The surface our binder covers is mostly helical: a strip of leucines and isoleucines, bordered by lysines and a small polar patch. It belongs to an HTH arsR-type domain-containing protein.

Here is the target: MQQKFKALSSKPRLKLIKKLLEKNEFTCVCELESTIQRDRSVIYRHFKKLERSDLIETRKQGKRVEGKIKHPNKMKKLLKIIEEV

And here is the starting minibinder, 85 residues long: SSAEFDRLVDEAFEIADLASTILGVPPIKSEDRRERIEEIVDRLREVAEKIREANGEDDDDVFANLLELAANKIADKLAEEYGDQ

Predicted structure:
Amino acid sequence: MQQKFKALSSKPRLKLIKKLLEKNEFTCVCELESTIQRDRSVIYRHFKKLERSDLIETRKQGKRVEGKIKHPNKMKKLLKIIEEV
Amino acid sequence: SSAEFDRLVDEAFEIADLASTILGVPPIKSEDRRERIEEIVDRLREVAEKIREANGEDDDDVFANLLELAANKIADKLAEEYGDQ
Repeated sequence: MQQKFKALSSKPRLKLIKKLLEKNEFTCVCELESTIQRDRSVIYRHFKKLERSDLIETRKQGKRVEGKIKHPNKMKKLLKIIEEV
Repeated sequence: SSAEFDRLVDEAFEIADLASTILGVPPIKSEDRRERIEEIVDRLREVAEKIREANGEDDDDVFANLLELAANKIADKLAEEYGDQ
């Protein structure tokens, strides 16, 4: 289960985290949907997992859910290892 | 989150920063470099396990999974670097 989930979602999850790091502000799911080319329900599921791991803050503005990386500089260093190695 | 969890998060990012530094140096192969990188891989996996335990042993923990992915990437590169020469 863990290995399968990790393998299946590594690219979309990395793209999601990278986009949130690029914006470095609360970002609407609607903007992420077009960038990652995944439907909204998949993106919301990833938001919930990131929030549970304390990697992002979330907020609601009307019908929109927005997210922001909690530790942007530290997360950038970790992702650099994953992508460059 | 508890003070212990915050310390584990800080430790995890410190190990990732060390990995970035060592991997950023041109790869002059040596047994010393091999051992240092193997130590970093072990430390990443160890801190990921501790984070998972602190979060109720959730095998969907995103941060622990990212740390394990980084460790696996570094380990794969190390094996390729020293095994394919």

Every structure you will meet is computed, and every change in binding is a prediction model's judgment of the interface, with nothing measured. Mutations are always in the binder, and each design is built on the running best and compared with it.

## Design 1: positions 10 and 69

From what the model says, D10→P + L69→M likely diminishes binding severely. Binder D10 has no steady contact, while L69 rests on target I82. The variant cannot be placed reliably, so its contacts are unknown. Proline may disrupt helix 1, but we cannot separate the two mutations. We keep the starting design.

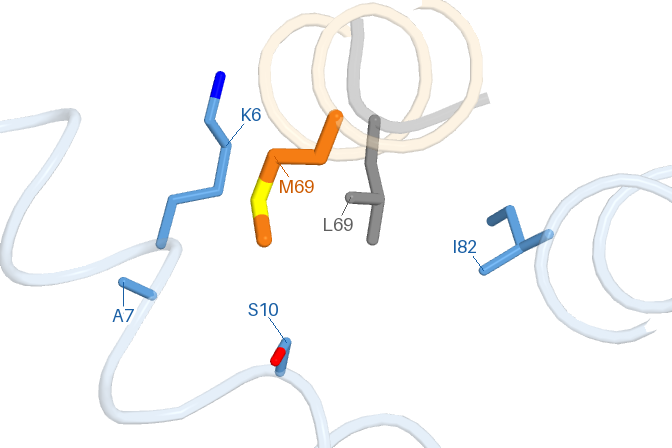
L69→M laid onto the earlier design's pose near target K6, A7, S10 and I82, with the old side chain gray, the new one orange and target residues blue. Here and below, any dashes link polar atoms that lie close in one sampled model; the text follows the consensus of the predictions, so the two can differ.

## Design 2: positions 10, 69 and 73

As a result of D10→Y + L69→M + K73→G, predicted affinity decreases. Tyrosine finds no lasting partner, and methionine still meets target I82. Binder K73 lies across target I82 and V85, whereas glycine only grazes V85. Lost packing and a floppier helix 3 are plausible costs. The start remains the running best.

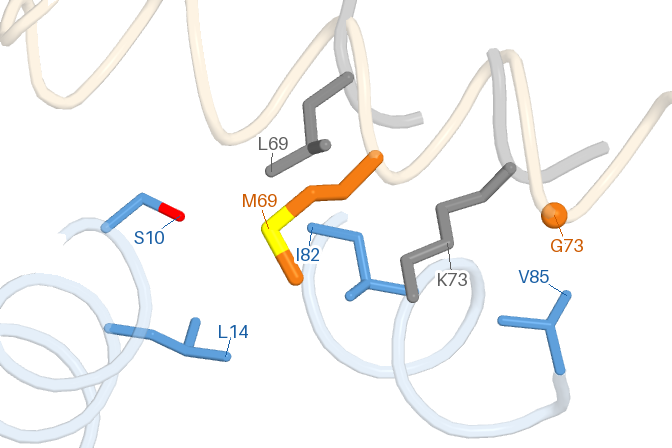
L69→M and K73→G, with target S10, L14, I82 and V85.

## Design 3: positions 6 and 20

Under D6→R + S20→V, the interface is predicted to become stronger. On helix 1, serine hardly reaches target K77 and I81, but valine packs against both, a sensible match for their nonpolar carbons. Arginine only brushes target D54, where aspartate had no steady contact. Either could contribute, and both enter the running best.

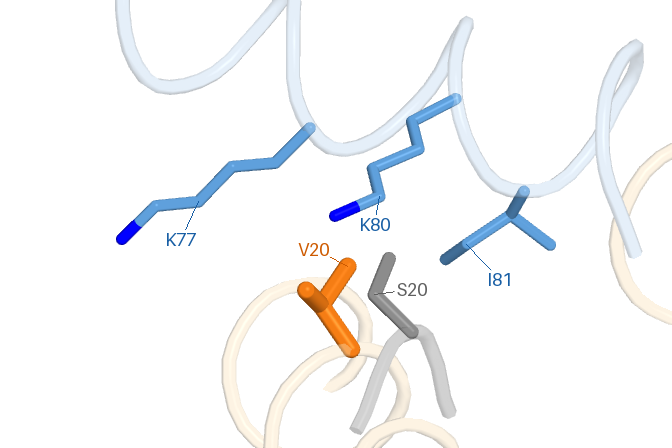
S20→V, with target K77, K80 and I81.

## Design 4: positions 17, 59 and 62

The D17→E + D59→G + V62→T combination roughly spares predicted affinity. Glutamate preserves the salt bridge to target K77 and also reaches K74. Glycine gives up a faint touch on target K6. The more polar threonine keeps valine's contact with target R13 but loses K49 and L50. Gains and losses may cancel; we carry nothing forward.

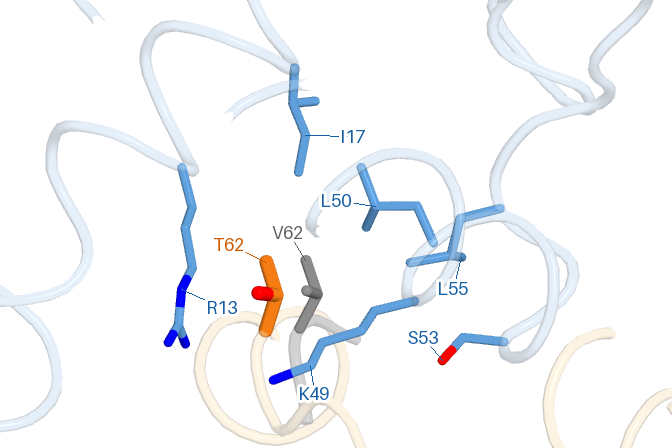
V62→T, with target R13, K49, L50 and L55.

## Design 5: positions 10, 13 and 55

Consider D10→A + F13→L + N55→G. Relative to the running best, predicted affinity is lowered. Binder F13 spreads from helix 1 over target L55, H71, K74 and M75; leucine retains only K74. Position 10 stays out of contact, and glycine loses a light touch on target R52 and S53. The missing ring is the likeliest cause, and we move on without these mutations.

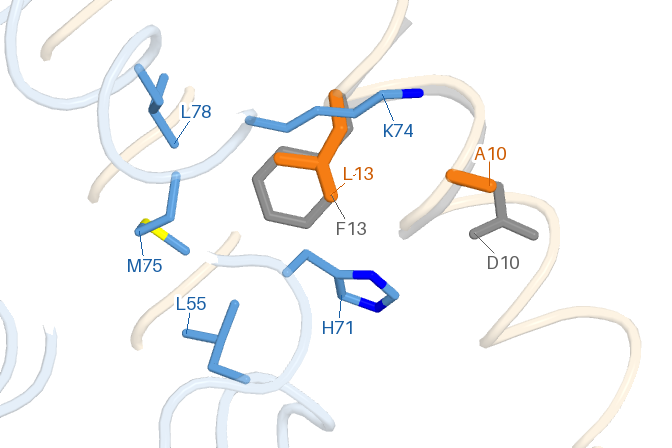
F13→L and D10→A, with target L55, H71, K74 and M75.

## Design 6: positions 9 and 83

From what the model says, V9→L + G83→P likely has little effect on binding. Valine skims target S53, while the longer leucine reaches D54 and H71. Meanwhile binder F13 loses target L55, perhaps offsetting that. Loop position 83 has no steady contact either way. The running best stands.

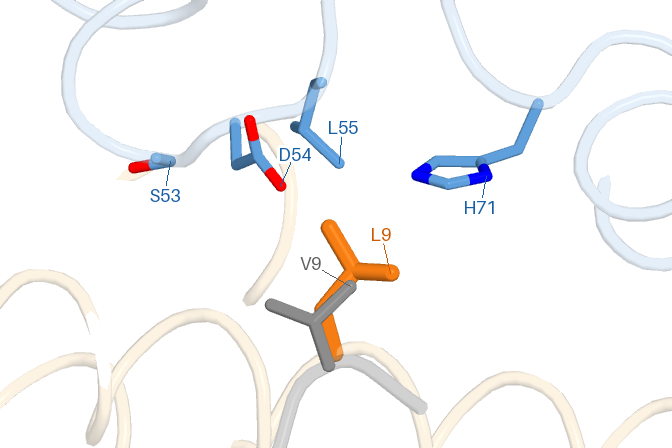
V9→L, with target S53, D54 and H71.

## Design 7: positions 16 and 73

As a result of A16→V + K73→R, predicted affinity increases. Alanine scarcely meets target L78 and I81; valine settles against K77 and L78, apparently filling spare room. Arginine keeps lysine's contact with target I82 and adds V85. Binder L66 also gains target L78. This pair becomes part of the running best.

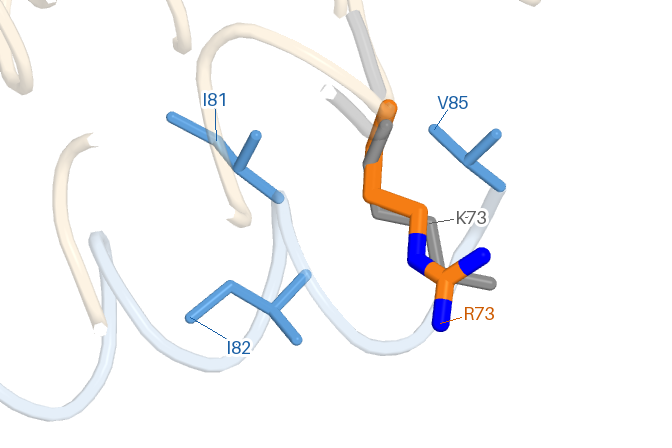
K73→R, with target I81, I82 and V85.

## Design 8: positions 13, 66 and 73

Under F13→L + L66→F + R73→W, the modelled interface becomes far weaker. The original residues cover target H71, K74 and M75 from position 13, L78 and I82 from 66, and I82 and V85 from 73. No trustworthy pose emerges, so we cannot apportion blame between losing one ring and adding two. We discard all three.

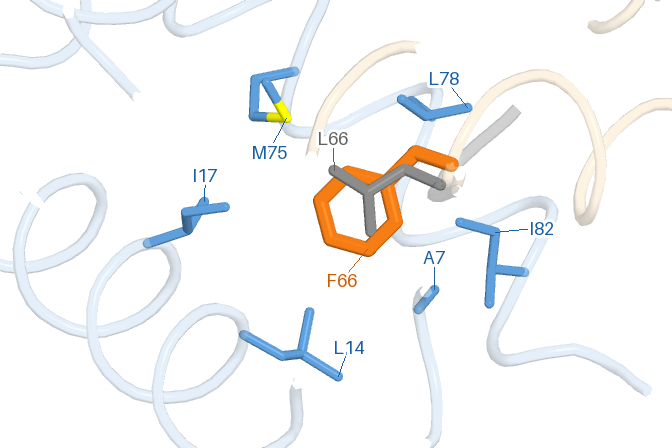
L66→F, with target L14, I17, M75, L78 and I82.

## Design 9: positions 59 and 66

The D59→T + L66→W pair compromises predicted affinity. Loop position 59 stays out of steady contact. Tryptophan keeps target I82 and reaches I17 and M75, but gives up L78, and binder V62 loses target K49 and L50. The large ring may be displacing its neighbors, so we stay with the running best.

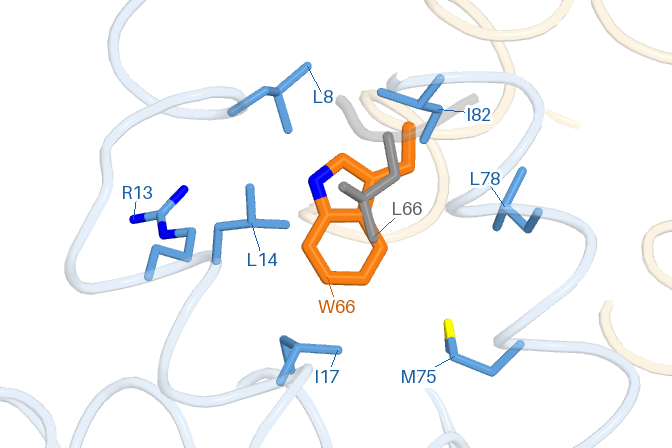
L66→W, with target I17, M75, L78 and I82.

## Design 10: positions 66, 69 and 70

Consider L66→W + L69→Y + A70→Y. Relative to the running best, predicted affinity is sharply lowered. These helix 3 positions normally lie against target L78, I81 and I82. The model finds no convincing arrangement, and crowding by three aromatics is a reasonable guess. None is kept.

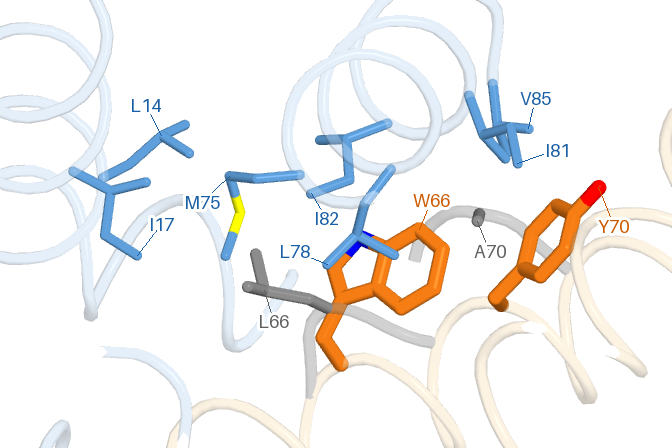
L66→W and A70→Y, with target M75, L78, I81 and I82.

## Design 11: positions 59, 62 and 73

From what the model says, D59→G + V62→T + R73→K likely leaves binding about the same. Threonine trades valine's packing on target R13, K49, L50 and L55 for a hydrogen bond to R13. Position 59 remains unengaged, and lysine covers target I82 and V85 as arginine does. Either long, basic side chain seems acceptable there. The running best is unchanged.

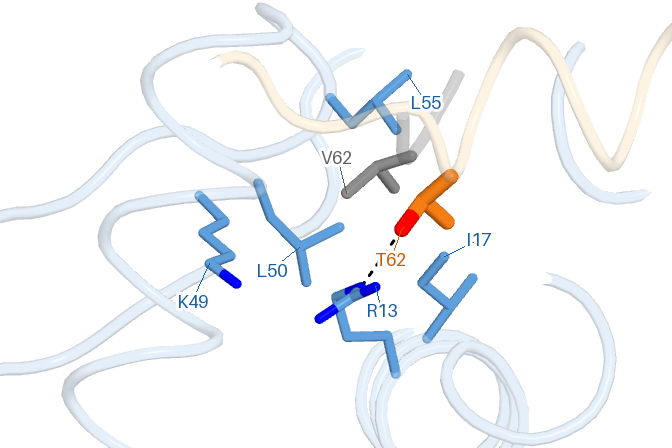
V62→T, with target R13, K49, L50 and L55.

## Design 12: positions 68 and 70

As a result of E68→Q + A70→Q, predicted affinity decreases steeply. Binder E68 has no steady partner, but A70 sits against target I81. The variant's placement is too uncertain to read. Together with design 10, this suggests that position 70 has little room, although neither design isolates it. We drop the pair.

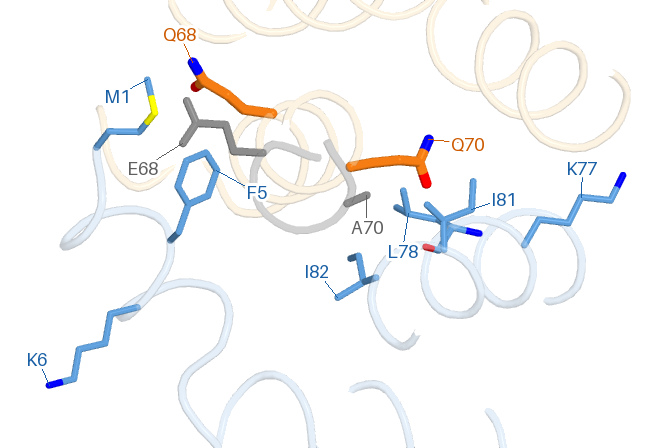
A70→Q and E68→Q, with target L78, I81 and I82.

## Design 13: positions 9, 51 and 76

Under V9→L + I51→R + D76→N, the interface is expected to become stronger. On helix 2, isoleucine has no steady contact, whereas arginine hydrogen-bonds to the backbone of target S53. Leucine moves from grazing S53 to packing on target D54, and position 76 stays unengaged. Binder R6 loses a salt bridge to target D54, but also a like-charge encounter with K70. Since V9→L came with no gain in design 6, the new hydrogen bond is an appealing, unproven explanation. All three go forward.

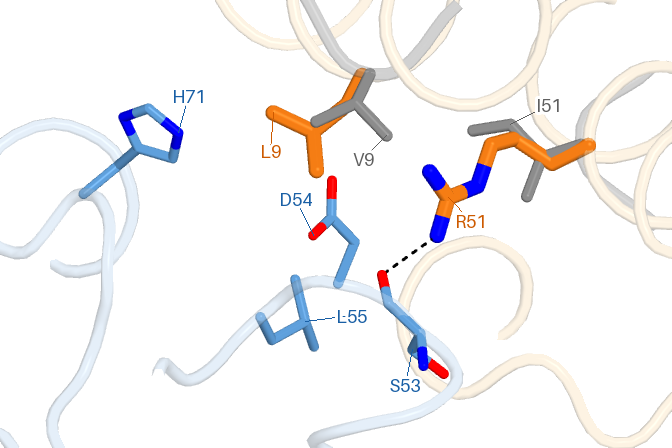
V9→L and I51→R, with target S53, D54 and H71.

## Design 14: positions 5, 51 and 63

The F5→L + R51→F + F63→L combination compromises predicted affinity. Position 5 shifts from target S53 and D54 to R52. Phenylalanine at 51 touches S53 but cannot donate arginine's hydrogen bond, and binder V62 loses its backbone bond to S53 too. Leucine at 63 keeps target L55 but falls short of L78. Any of these losses could matter, and we keep the running best.

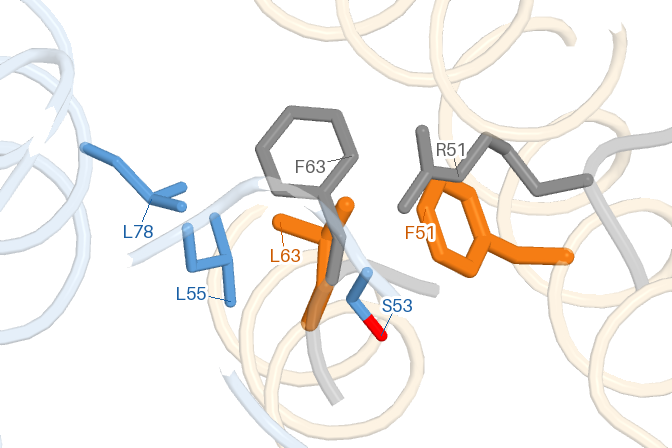
F63→L and R51→F, with target S53, L55 and L78.

## Design 15: positions 57 and 63

Consider E57→L + F63→Y. Relative to the running best, predicted affinity is greatly lowered. Loop position 57 has no steady contact before or after. At 63, early in helix 3, tyrosine keeps target L55 but loses L78. Binder F5 and D61 both lose target S53, and binder F13 loses M75. This design is set aside.

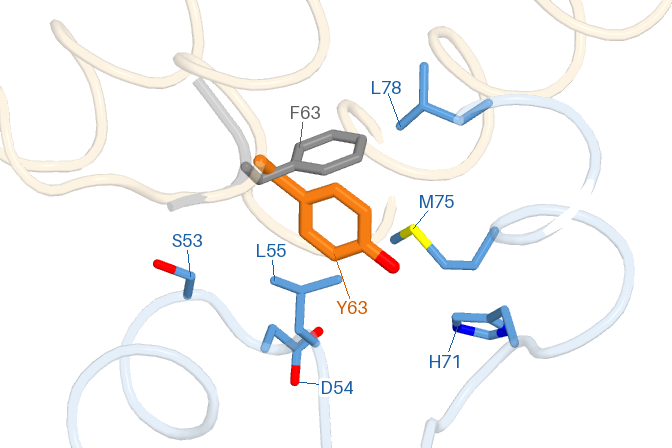
F63→Y, with target S53, L55, M75 and L78.

## Design 16: positions 52 and 63

From what the model says, R52→K + F63→Y likely diminishes binding severely. Binder position 52 makes no steady contact in either form. This time tyrosine retains both target L55 and L78, yet binder D61 again loses its hydrogen bond to target S53. Two large drops sharing F63→Y suggest that a hydroxyl fits poorly in this nonpolar spot. Neither mutation is kept.

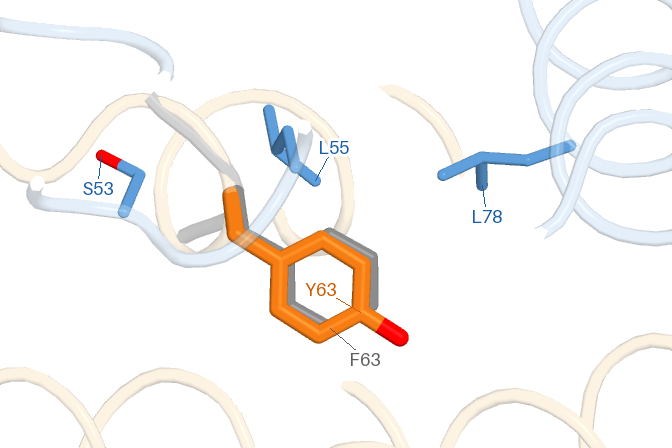
F63→Y, with target S53, L55 and L78.

## Design 17: positions 17, 68 and 83

As a result of D17→E + E68→D + G83→P, predicted affinity increases. Aspartate forms salt bridges with target K74 and K77; glutamate bridges only K77 but also packs against it, while binder V20 loses that contact. Positions 68 and 83 stay unengaged. The contacts do not explain the gain, and D17→E and G83→P each appeared earlier in neutral designs. We keep all three.

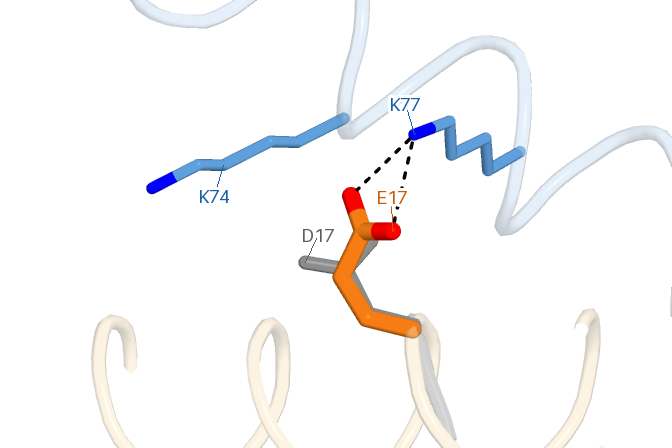
D17→E, with target K74 and K77.

## What this target wants

Design 17 is the overall best, with a confidently modelled interface and far stronger predicted binding than the start. It carries D6→R + V9→L + A16→V + D17→E + S20→V + I51→R + E68→D + K73→R + D76→N + G83→P.

Its sequence is: SSAEFRRLLDEAFEIVELAVTILGVPPIKSEDRRERIEEIVDRLREVAEKRREANGEDDDDVFANLLDLAANRIANKLAEEYPDQ

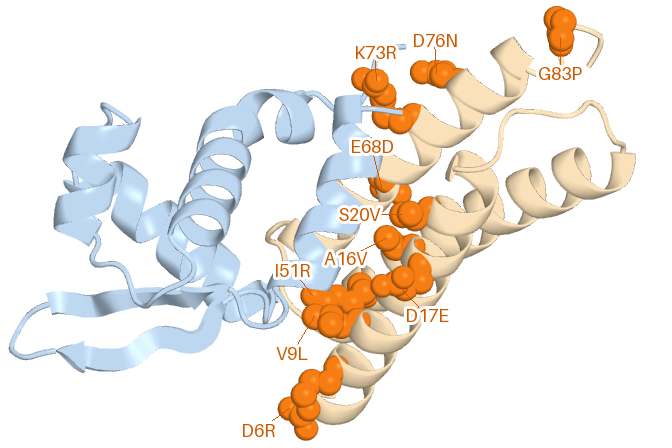
The whole final complex, with the target pale blue, the binder pale orange and side chains that differ from the start as orange spheres.

Mutations always came in groups, so each preference is an inference. The predictions favor a closely fitted nonpolar core: binder F13 over target H71, K74 and M75, and binder F63 against target L55 and L78. Along the target's L78, I81 and I82 strip, they favor modest side chains, with valine at binder 16 and 20, leucine at 66 and 69, and alanine at 70. Position 62 accepts valine or threonine.

Around that core, they favor an acid at binder 17 facing target K77, a long basic residue at 73 beside target I82 and V85, and hydrogen bonds to target S53 from binder R51, D61 and the V62 backbone. They argue against shrinking either core phenylalanine, adding a hydroxyl at 63, crowding 66 or 70, using glycine or tryptophan at 73, and putting proline into helix 1.